# Nanobody mutations against a Fibrobacter DUF6948 domain-containing protein

Target, a DUF6948 domain-containing protein from Fibrobacter (possibly one domain of it): MENEKKNAVYVICRGYYCGVHAGYIKEREGNHVVLNEARRLWKWKAAKGISLSEVAKYGIDASGSRVCTKCGEIWLGDVYEVIPCTGAARKTIEEAADADVG

Starting nanobody, numbered sequentially along the chain: QVQLVESGGGLVQPGGSLRLSCAASGSIEPFSVMGWYRQAPGEQRESVASMGKYGYTEYADSVKGRFTISRDNAKNTVALQMNSLKPEDTAVYYCHANHLRGGQRYNYWGQGTQVTVSS

This is the structural model for those sequences.
């Protein structure tokens, strides 16, 4: 069952109003994106480099990042950037602790 | 006009296997999501498995580990391999597909194929 996600595409989405999210891309049409198992990157710091492209390649620095609680499905309406993640990058985001939950 | 045509249903003994297939016509573009729902007599229709065109899959808890969904985006087909079938899997299975247009989800359904699991 876990192996079924190996073929899924994990992405980082950036929108002007909706901010930055990571998750498995389910649907895309124009600027609309639906993600599954999504986490908002409230604050993100690349593990190497400085850009979201490097976050997608190398992952986050968890101590410098604030990753929100996973949601099952989120509809994003103003996505202008969709960046496929490496498996290594995805792992850093999925394994990050929930920011500021107590 | 979108049409979804299921095949592969039938009668099988407990522990057996079936492979359901669904072919879409009337659409050139791949659907955003394709999948399978089922409905037993007196029950509500429930999602069984779904797959987005980018590979994300979802399964009902009751079928995880036994059923495998796959799709061919170029042919607009989806299949459901059902292993280790149980009597409780008996239902009419419906092919489902959707796409987004203008931020709204449009859904399409097949007519259903009967799966019966009994001794």
């Amino acid at each position: 069952m876990e192996n079924e996600k190996k073929n899924a595409v994990y992405v980082i989405c950036r929108g002007y109003y909706c901010g930055v999210h990571a998750g498995y891309i389910k649907e895309r049409e124009g600027n609309h994106v639906v993600l599954n198992e999504a986490r908002r990157l409230w604050k993100w710091k690349a593990a190497k480099g400085i850009s979201l492209s490097e976050v997608a390649k190398y992952g986050i620095d968890a101590s410098g990042s604030r990753v929100c609680t996973k949601c099952g499905e989120i509809w994003l309406g103003d996505v202008y950037e969709v960046i496929p993640c490496t498996g290594a990058a995805r792992k850093t985001i999925e394994e990050a602790a929930d920011a500021d939950v107590g | 006009q979108v049409q979804l045509v299921e095949s592969g249903g039938g009668l099988v003994q407990p522990g057996g296997s079936l492979r359901l297939s669904c072919a879409a016509s009337g659409s050139i573009e791949p659907f955003s999501v394709m999948g399978w729902y089922r409905q037993a007599p007196g029950e509500q229709r429930e999602s069984v498995a779904s797959m987005g065109k980018y590979g994300y899959t979802e399964y009902a808890d009751s079928v995880k580990g036994r059923f495998t969904i796959s799709r061919d985006n170029a042919k607009n087909t989806v299949a459901l391999q059902m292993n280790s079938l149980k009597p409780e899997d008996t239902a009419v299975y419906y092919c489902h597909a959707n796409h987004l247009r203008g931020g709204q989800r449009y859904n399409y359904w097949g007519q259903g194929t009967q799966v019966t699991v009994s001794s």

All structures and binding effects described here were inferred by computation, and none was measured.

## Glycine 103 to leucine

Mutating glycine 103 to leucine in CDR3 ranked worse than the starting design, which served as the reference. Gly103 had only grazed the target's Glu29, His32 and Trp75, and the variant could not be placed on the target with confidence. The loop may have needed glycine's flexibility or lacked room for a branched side chain.

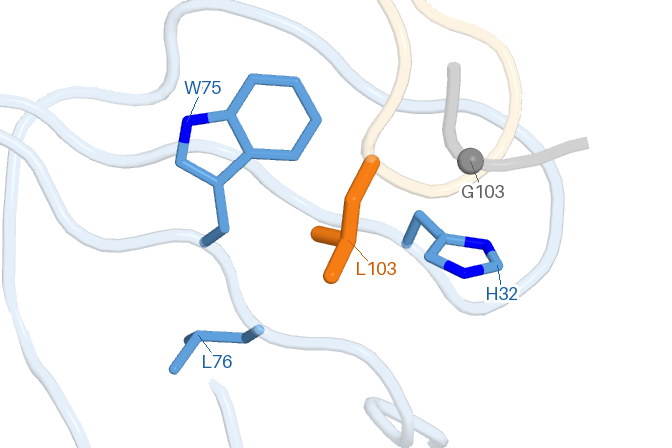
Glycine 103 to leucine, overlaid on the reference pose, with the old residue gray, the new one orange, and target His32, Trp75 and Leu76 blue. Only one of the repeated predictions is pictured each time, with dashes for its possible hydrogen bonds; the discussion ignores those that don't recur across predictions.

## Leucine 100 to serine

Changing leucine 100 to serine, also in CDR3, ranked worse. Leu100 had rested against the target's Glu27, Glu29 and Trp75, whereas no reliable pose emerged with serine. A small polar residue probably could not cover the tryptophan ring and the glutamates' hydrocarbon stems as leucine did.

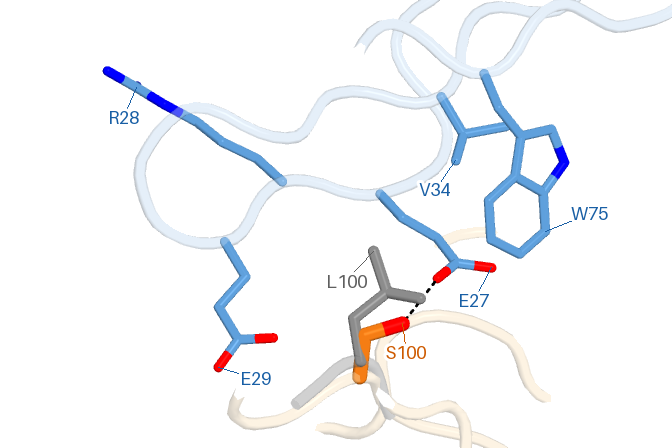
Leucine 100 to serine beside target Glu27, Arg28, Glu29, Val34 and Trp75.

## Glycine 55 to isoleucine and leucine 100 to asparagine

Together, glycine 55 to isoleucine and leucine 100 to asparagine ranked far worse. In the reference, Gly55 of CDR2 brushed the target's Glu4, Asn7 and Ala8, while Leu100 supplied nonpolar packing. The variant's position was uncertain. Crowding in CDR2 and added polarity beside target Trp75 could both have contributed.

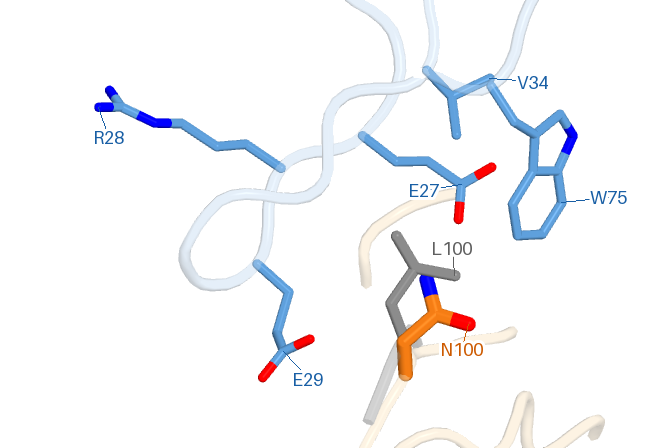
Leucine 100 to asparagine, overlaid on the reference pose, near target Glu27, Glu29 and Trp75.

## Tyrosine 56 to leucine and tyrosine 59 to asparagine

The CDR2 variant combining tyrosine 56 to leucine with tyrosine 59 to asparagine ranked worse. Tyr56 had lain against the target's Tyr24, Asn36 and Glu37, hydrogen-bonding to Glu37, while Tyr59 had touched and hydrogen-bonded to target Glu4. The new contacts could not be established. Both mutations removed a flat ring and a far-reaching hydroxyl, and this variant could not separate their effects.

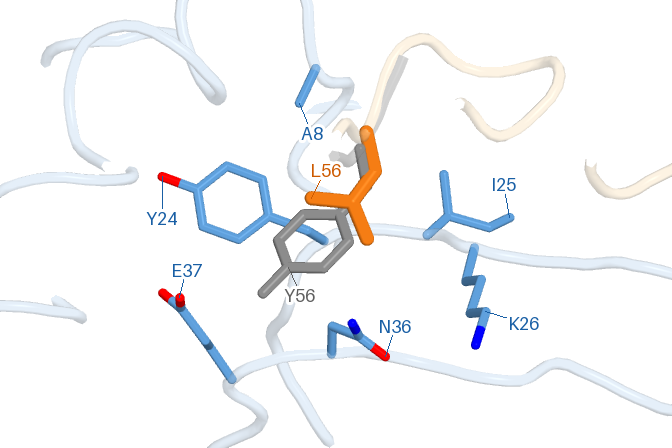
Tyrosine 56 to leucine among target residues including Tyr24, Asn36 and Glu37.

## Serine 32 to aspartate and glycine 103 to leucine

Pairing serine 32 to aspartate with glycine 103 to leucine ranked far worse and gave no dependable pose. Ser32, in CDR1, had sat against target Glu27, with Gly103 at the fringe of the interface. The drop exceeded that for Leu103 alone, suggesting that aspartate added a penalty, plausibly by repelling Glu27.

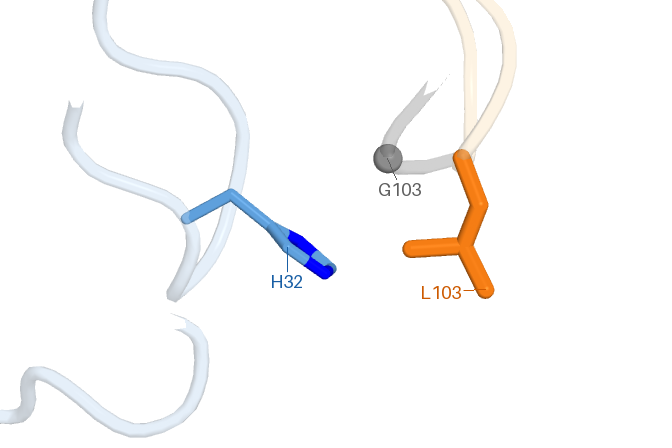
Glycine 103 to leucine, superimposed on the reference pose, beside target His32.

## Glycine 55 to threonine and leucine 100 to arginine

With glycine 55 to threonine and leucine 100 to arginine, the design ranked far worse. Its placement was unresolved, so there was no evidence that arginine paired with target Glu27 or Glu29, which leucine had contacted. Any attraction may have been outweighed by poorer packing or by threonine's bulk near target Asn7 and Ala8.

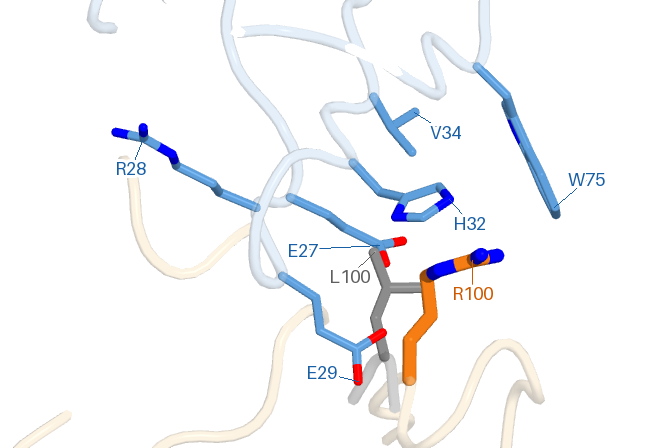
Leucine 100 to arginine, with target residues including Glu27, Glu29, His32 and Trp75.

## Glycine 55 to aspartate

On its own, glycine 55 to aspartate ranked far worse. Glycine's contact with target Glu4, Asn7 and Ala8 had been faint, yet replacing it left no convincing pose. Repulsion from Glu4 was possible, but a need for glycine's small size or backbone freedom would also fit the isoleucine and threonine variants.

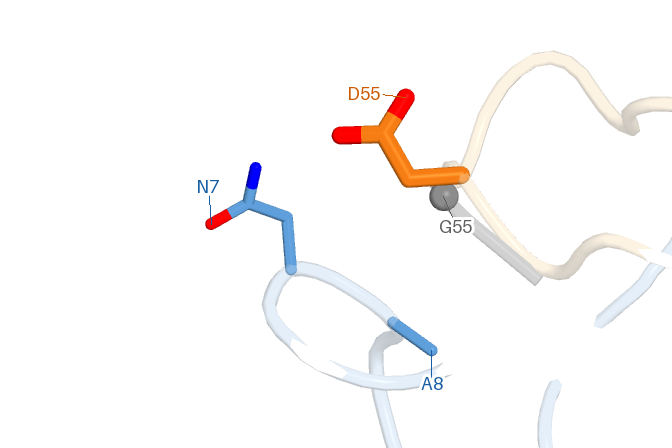
Glycine 55 to aspartate next to target Asn7 and Ala8.

## Tyrosine 59 to aspartate

The ranking was essentially unchanged by tyrosine 59 to aspartate, which was not kept. Tyrosine's packing and hydrogen bond with target Glu4 disappeared, and aspartate made no lasting contact. That interaction therefore seemed dispensable, pointing to Tyr56 as the likelier loss when both tyrosines were replaced.

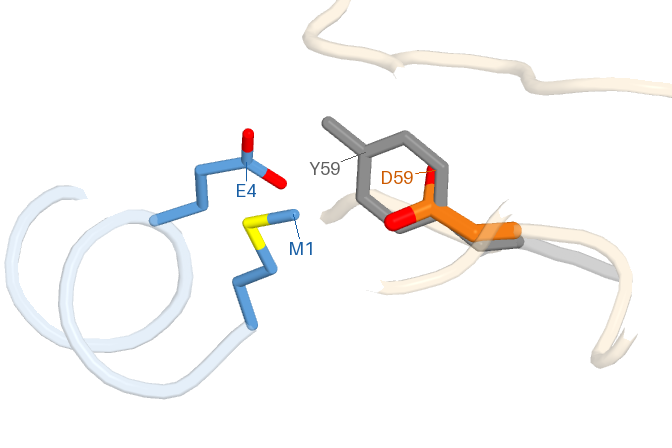
Tyrosine 59 to aspartate near target Met1 and Glu4.

## Glutamate 58 to tryptophan

The CDR2 mutation glutamate 58 to tryptophan ranked far worse. Glu58 had formed a salt bridge with target Lys26, and the variant had no trustworthy pose. Tryptophan removed the negative charge that complemented the lysine, and its large ring may also have crowded the site.

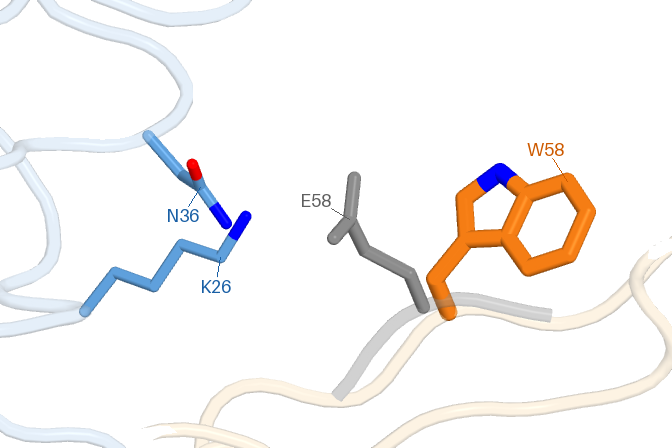
Glutamate 58 to tryptophan beside target Lys26 and Asn36.

## Glutamate 58 to threonine

Mutating glutamate 58 to threonine ranked worse, leaving the starting design as the reference. Short, neutral threonine could not reproduce the salt bridge to target Lys26, and the pose was again uncertain. Since both small and large replacements lost ground, the charge pair probably mattered, with tryptophan's bulk perhaps costing extra.

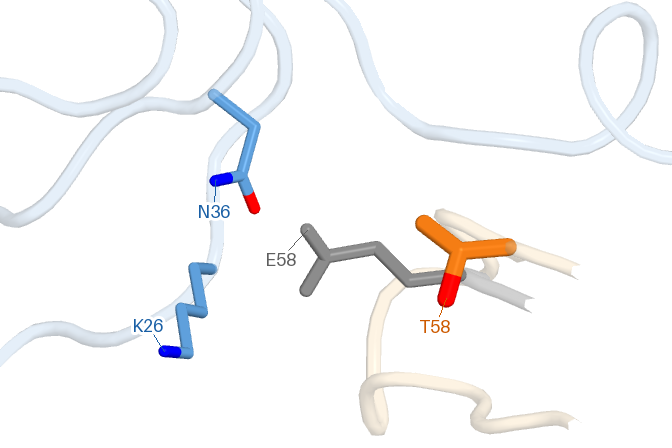
Glutamate 58 to threonine, shown with target Lys26 and Asn36.

## Serine 32 to glutamine

The variant carrying serine 32 to glutamine ranked better and became the reference. Gln32 preserved serine's packing against target Glu27 and added a hydrogen bond to the backbone of target Arg28. Its longer, neutral side chain apparently reached a new partner without bringing negative charge to an acidic patch.

Elsewhere, binder Asn98 gained a hydrogen bond to target Glu27, while binder Leu100 lost contact with that glutamate. Binder Arg105 also no longer sat close to the like-charged target Lys26, so part of the benefit may have been indirect.

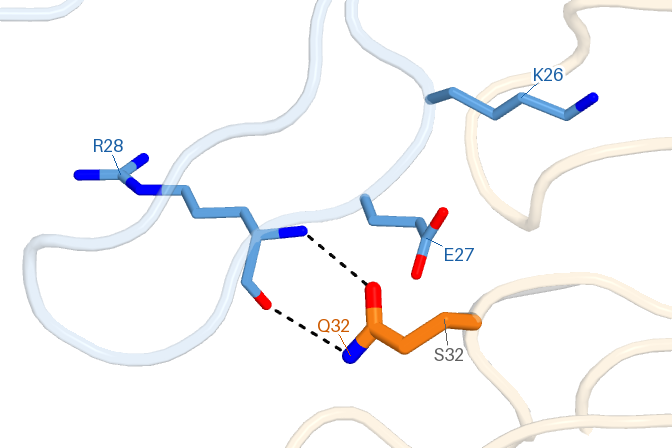
Serine 32 to glutamine alongside target Lys26, Glu27 and Arg28.

## Lysine 53 to arginine and threonine 57 to serine

Combining lysine 53 to arginine with threonine 57 to serine ranked better, and both CDR2 mutations joined Gln32 in the reference. Arg53, like the lysine, only skimmed target Lys26 and Arg28. Thr57 had lightly touched target Glu4, whereas Ser57 had no consistent partner. These contacts did not explain the gain, and neither mutation was tested alone.

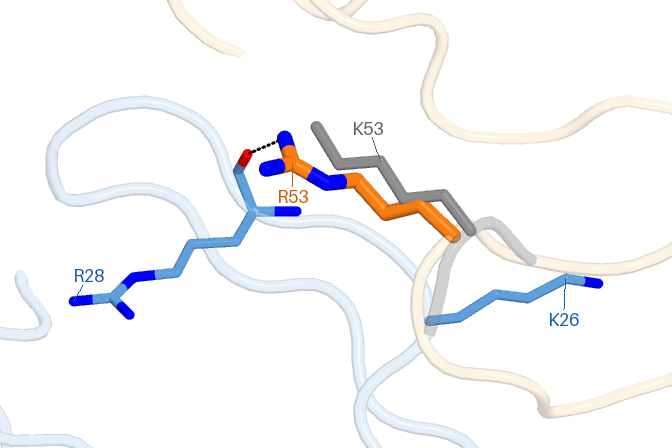
Lysine 53 to arginine near target Lys26 and Arg28.

## Glycine 102 to tyrosine

Changing glycine 102 to tyrosine in CDR3 ranked about level with the reference and was not carried forward. Both residues hydrogen-bonded to target Glu29 through their backbone. Such a bond needs no particular side chain, and the ring appeared to be tolerated without adding anything.

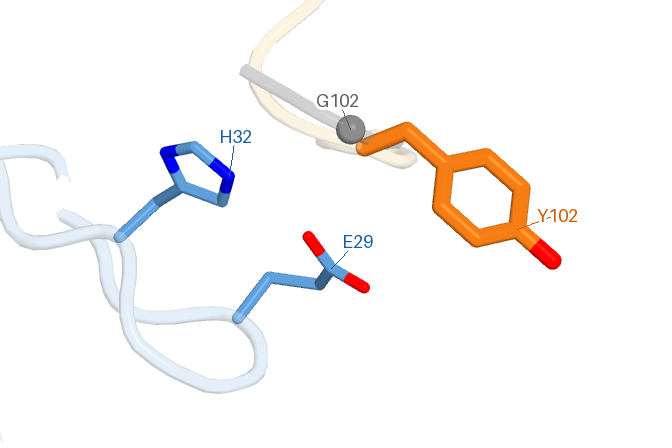
Glycine 102 to tyrosine beside target Glu29 and His32.

## Glutamine 32 to serine and arginine 105 to tyrosine

Reverting glutamine 32 to serine while mutating arginine 105 to tyrosine ranked far worse. Arg105, in CDR3, had formed salt bridges with target Glu27 and Glu73 and leaned on Trp75, while Gln32 had reached the target's backbone at Arg28. No clear pose remained. Neutral tyrosine could not replace those salt bridges, but the reversion also undid an earlier gain, so the cost may have been shared.

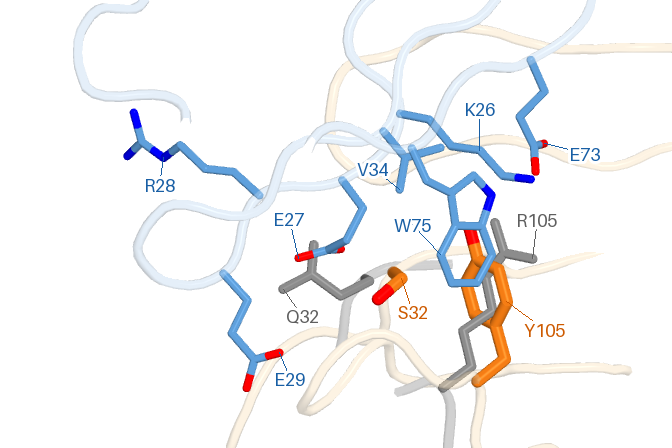
Arginine 105 to tyrosine and glutamine 32 to serine, with target residues including Glu27, Arg28, Glu73 and Trp75.

## Tyrosine 54 to lysine and leucine 100 to methionine

A far worse ranking followed tyrosine 54 to lysine with leucine 100 to methionine. In CDR2, Tyr54 had nestled against target Val9 and the strand from Ile25 to Arg28, sharing a backbone hydrogen bond with Val9. Leu100 had contacted target Glu29 and Trp75. The variant could not be reliably positioned. Lysine may have sacrificed ring packing and repelled target Lys26 and Arg28, although methionine's different shape could also have hurt.

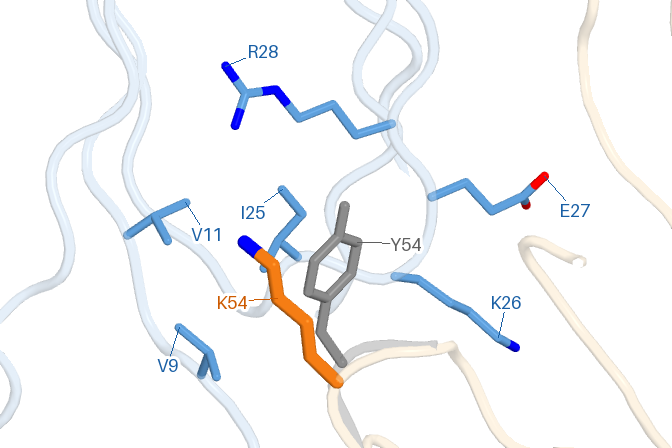
Tyrosine 54 to lysine, overlaid on the reference pose, with target Val9, Val11 and Ile25 through Arg28.

## Tyrosine 56 to arginine and leucine 100 to phenylalanine

The variant with tyrosine 56 to arginine and leucine 100 to phenylalanine ranked far worse, and its contacts were undetermined. Arginine may have fitted poorly where tyrosine had covered target Tyr24, Asn36 and Glu37. Equally, phenylalanine may have been too bulky for leucine's place beside target Glu29 and Trp75.

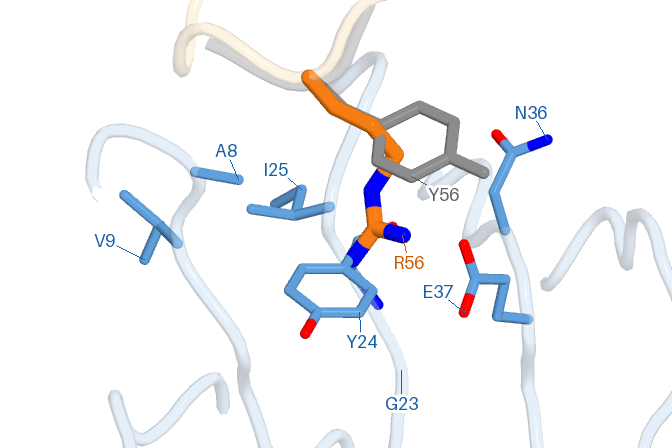
Tyrosine 56 to arginine, superimposed on the reference pose, near target Tyr24, Asn36 and Glu37.

## Valine 33 to arginine and arginine 105 to tyrosine

Introducing valine 33 to arginine alongside arginine 105 to tyrosine ranked far worse. Val33, in CDR1, had packed against target Lys26 and Glu27; Arg33 kept the Glu27 contact and formed a salt bridge there. Tyr105 lacked arginine's bridges to target Glu27 and Glu73 and only grazed Glu27 and Trp75.

The nanobody also shifted. Its Gln32 lost packing against target Glu27, and target Lys26 lost both a hydrogen bond from binder Ser50 and packing from binder Tyr54. The new salt bridge apparently could not make up for this wider disruption.

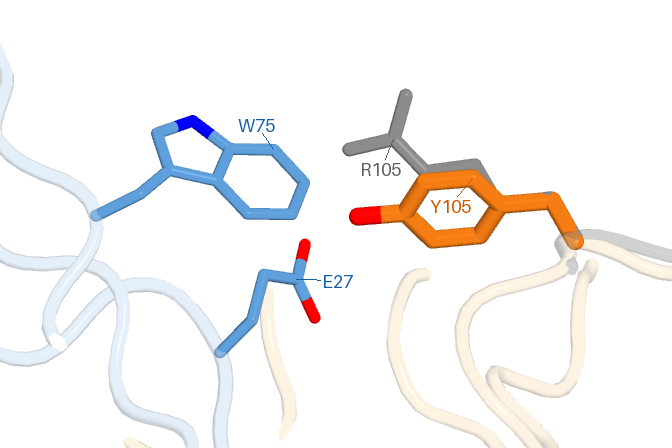
Arginine 105 to tyrosine near target Glu27 and Trp75, with the reference nanobody overlaid on the variant's pose.

## Glutamate 29 to arginine and glutamine 104 to arginine

Mutating the binder's glutamate 29 to arginine and glutamine 104 to arginine ranked better, and both were kept. Neither original residue had a stable target contact. Arg29, in CDR1, just reached the target's own Glu29, while Arg104, in CDR3, still had no steady partner. Binder Gly102 lost its backbone hydrogen bond to target Glu29. Direct contacts thus did not account for the gain, though added positive charge may have suited the acidic surface at longer range.

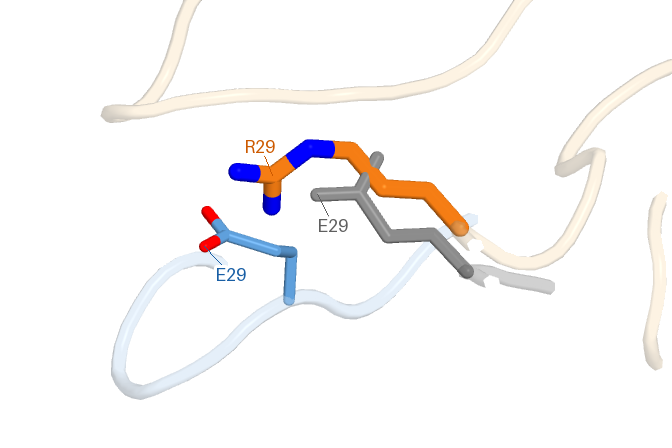
The binder's glutamate 29 to arginine, shown with target Glu29.

## The final design

The best design carried serine 32 to glutamine, lysine 53 to arginine, threonine 57 to serine, glutamate 29 to arginine and glutamine 104 to arginine. It ranked far better than the start, and its interface was predicted with moderate confidence.

Final sequence: QVQLVESGGGLVQPGGSLRLSCAASGSIRPFQVMGWYRQAPGEQRESVASMGRYGYSEYADSVKGRFTISRDNAKNTVALQMNSLKPEDTAVYYCHANHLRGGRRYNYWGQGTQVTVSS

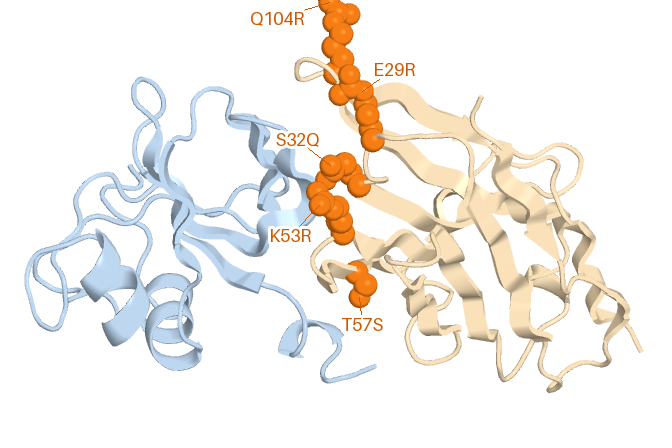
The whole final complex, with the target pale blue, the nanobody pale orange and side chains that differ from the start as orange spheres.

## What the predictions favored

The modelled interface centered on the target strand from Tyr24 to Glu29. Around target Glu27, the predictions favored hydrogen-bond donors and positive charge: binder Gln32 reached the backbone of Arg28, Asn98 bonded to Glu27, and Arg105 bridged Glu27 and Glu73. Target Lys26 called for an acidic partner at binder position 58. In the final design, that lysine also packed against binder Val33 and shared a backbone hydrogen bond with binder Arg53.

For packing, the favored arrangement was aromatic Tyr54 against target Val9 and the central strand, Tyr56 against target Tyr24, Asn36 and Glu37, and a medium-sized nonpolar residue, Leu100, against target Trp75. The evidence for binder Tyr54, Tyr56 and Arg105 was less direct, because they were changed only in paired mutations. Binder positions 59 and 102 each tolerated a substitution, while Arg53 with Ser57, and Arg29 with Arg104, helped as pairs.

The predictions argued against replacing binder Gly55 or Gly103, removing the charge at 58, making 100 small and polar, or, probably, putting an acid at 32. Extra positive charge was favored at the periphery, but every variant that introduced it at a packing position (33, 54, 56 or 100), always alongside another mutation, ranked far worse.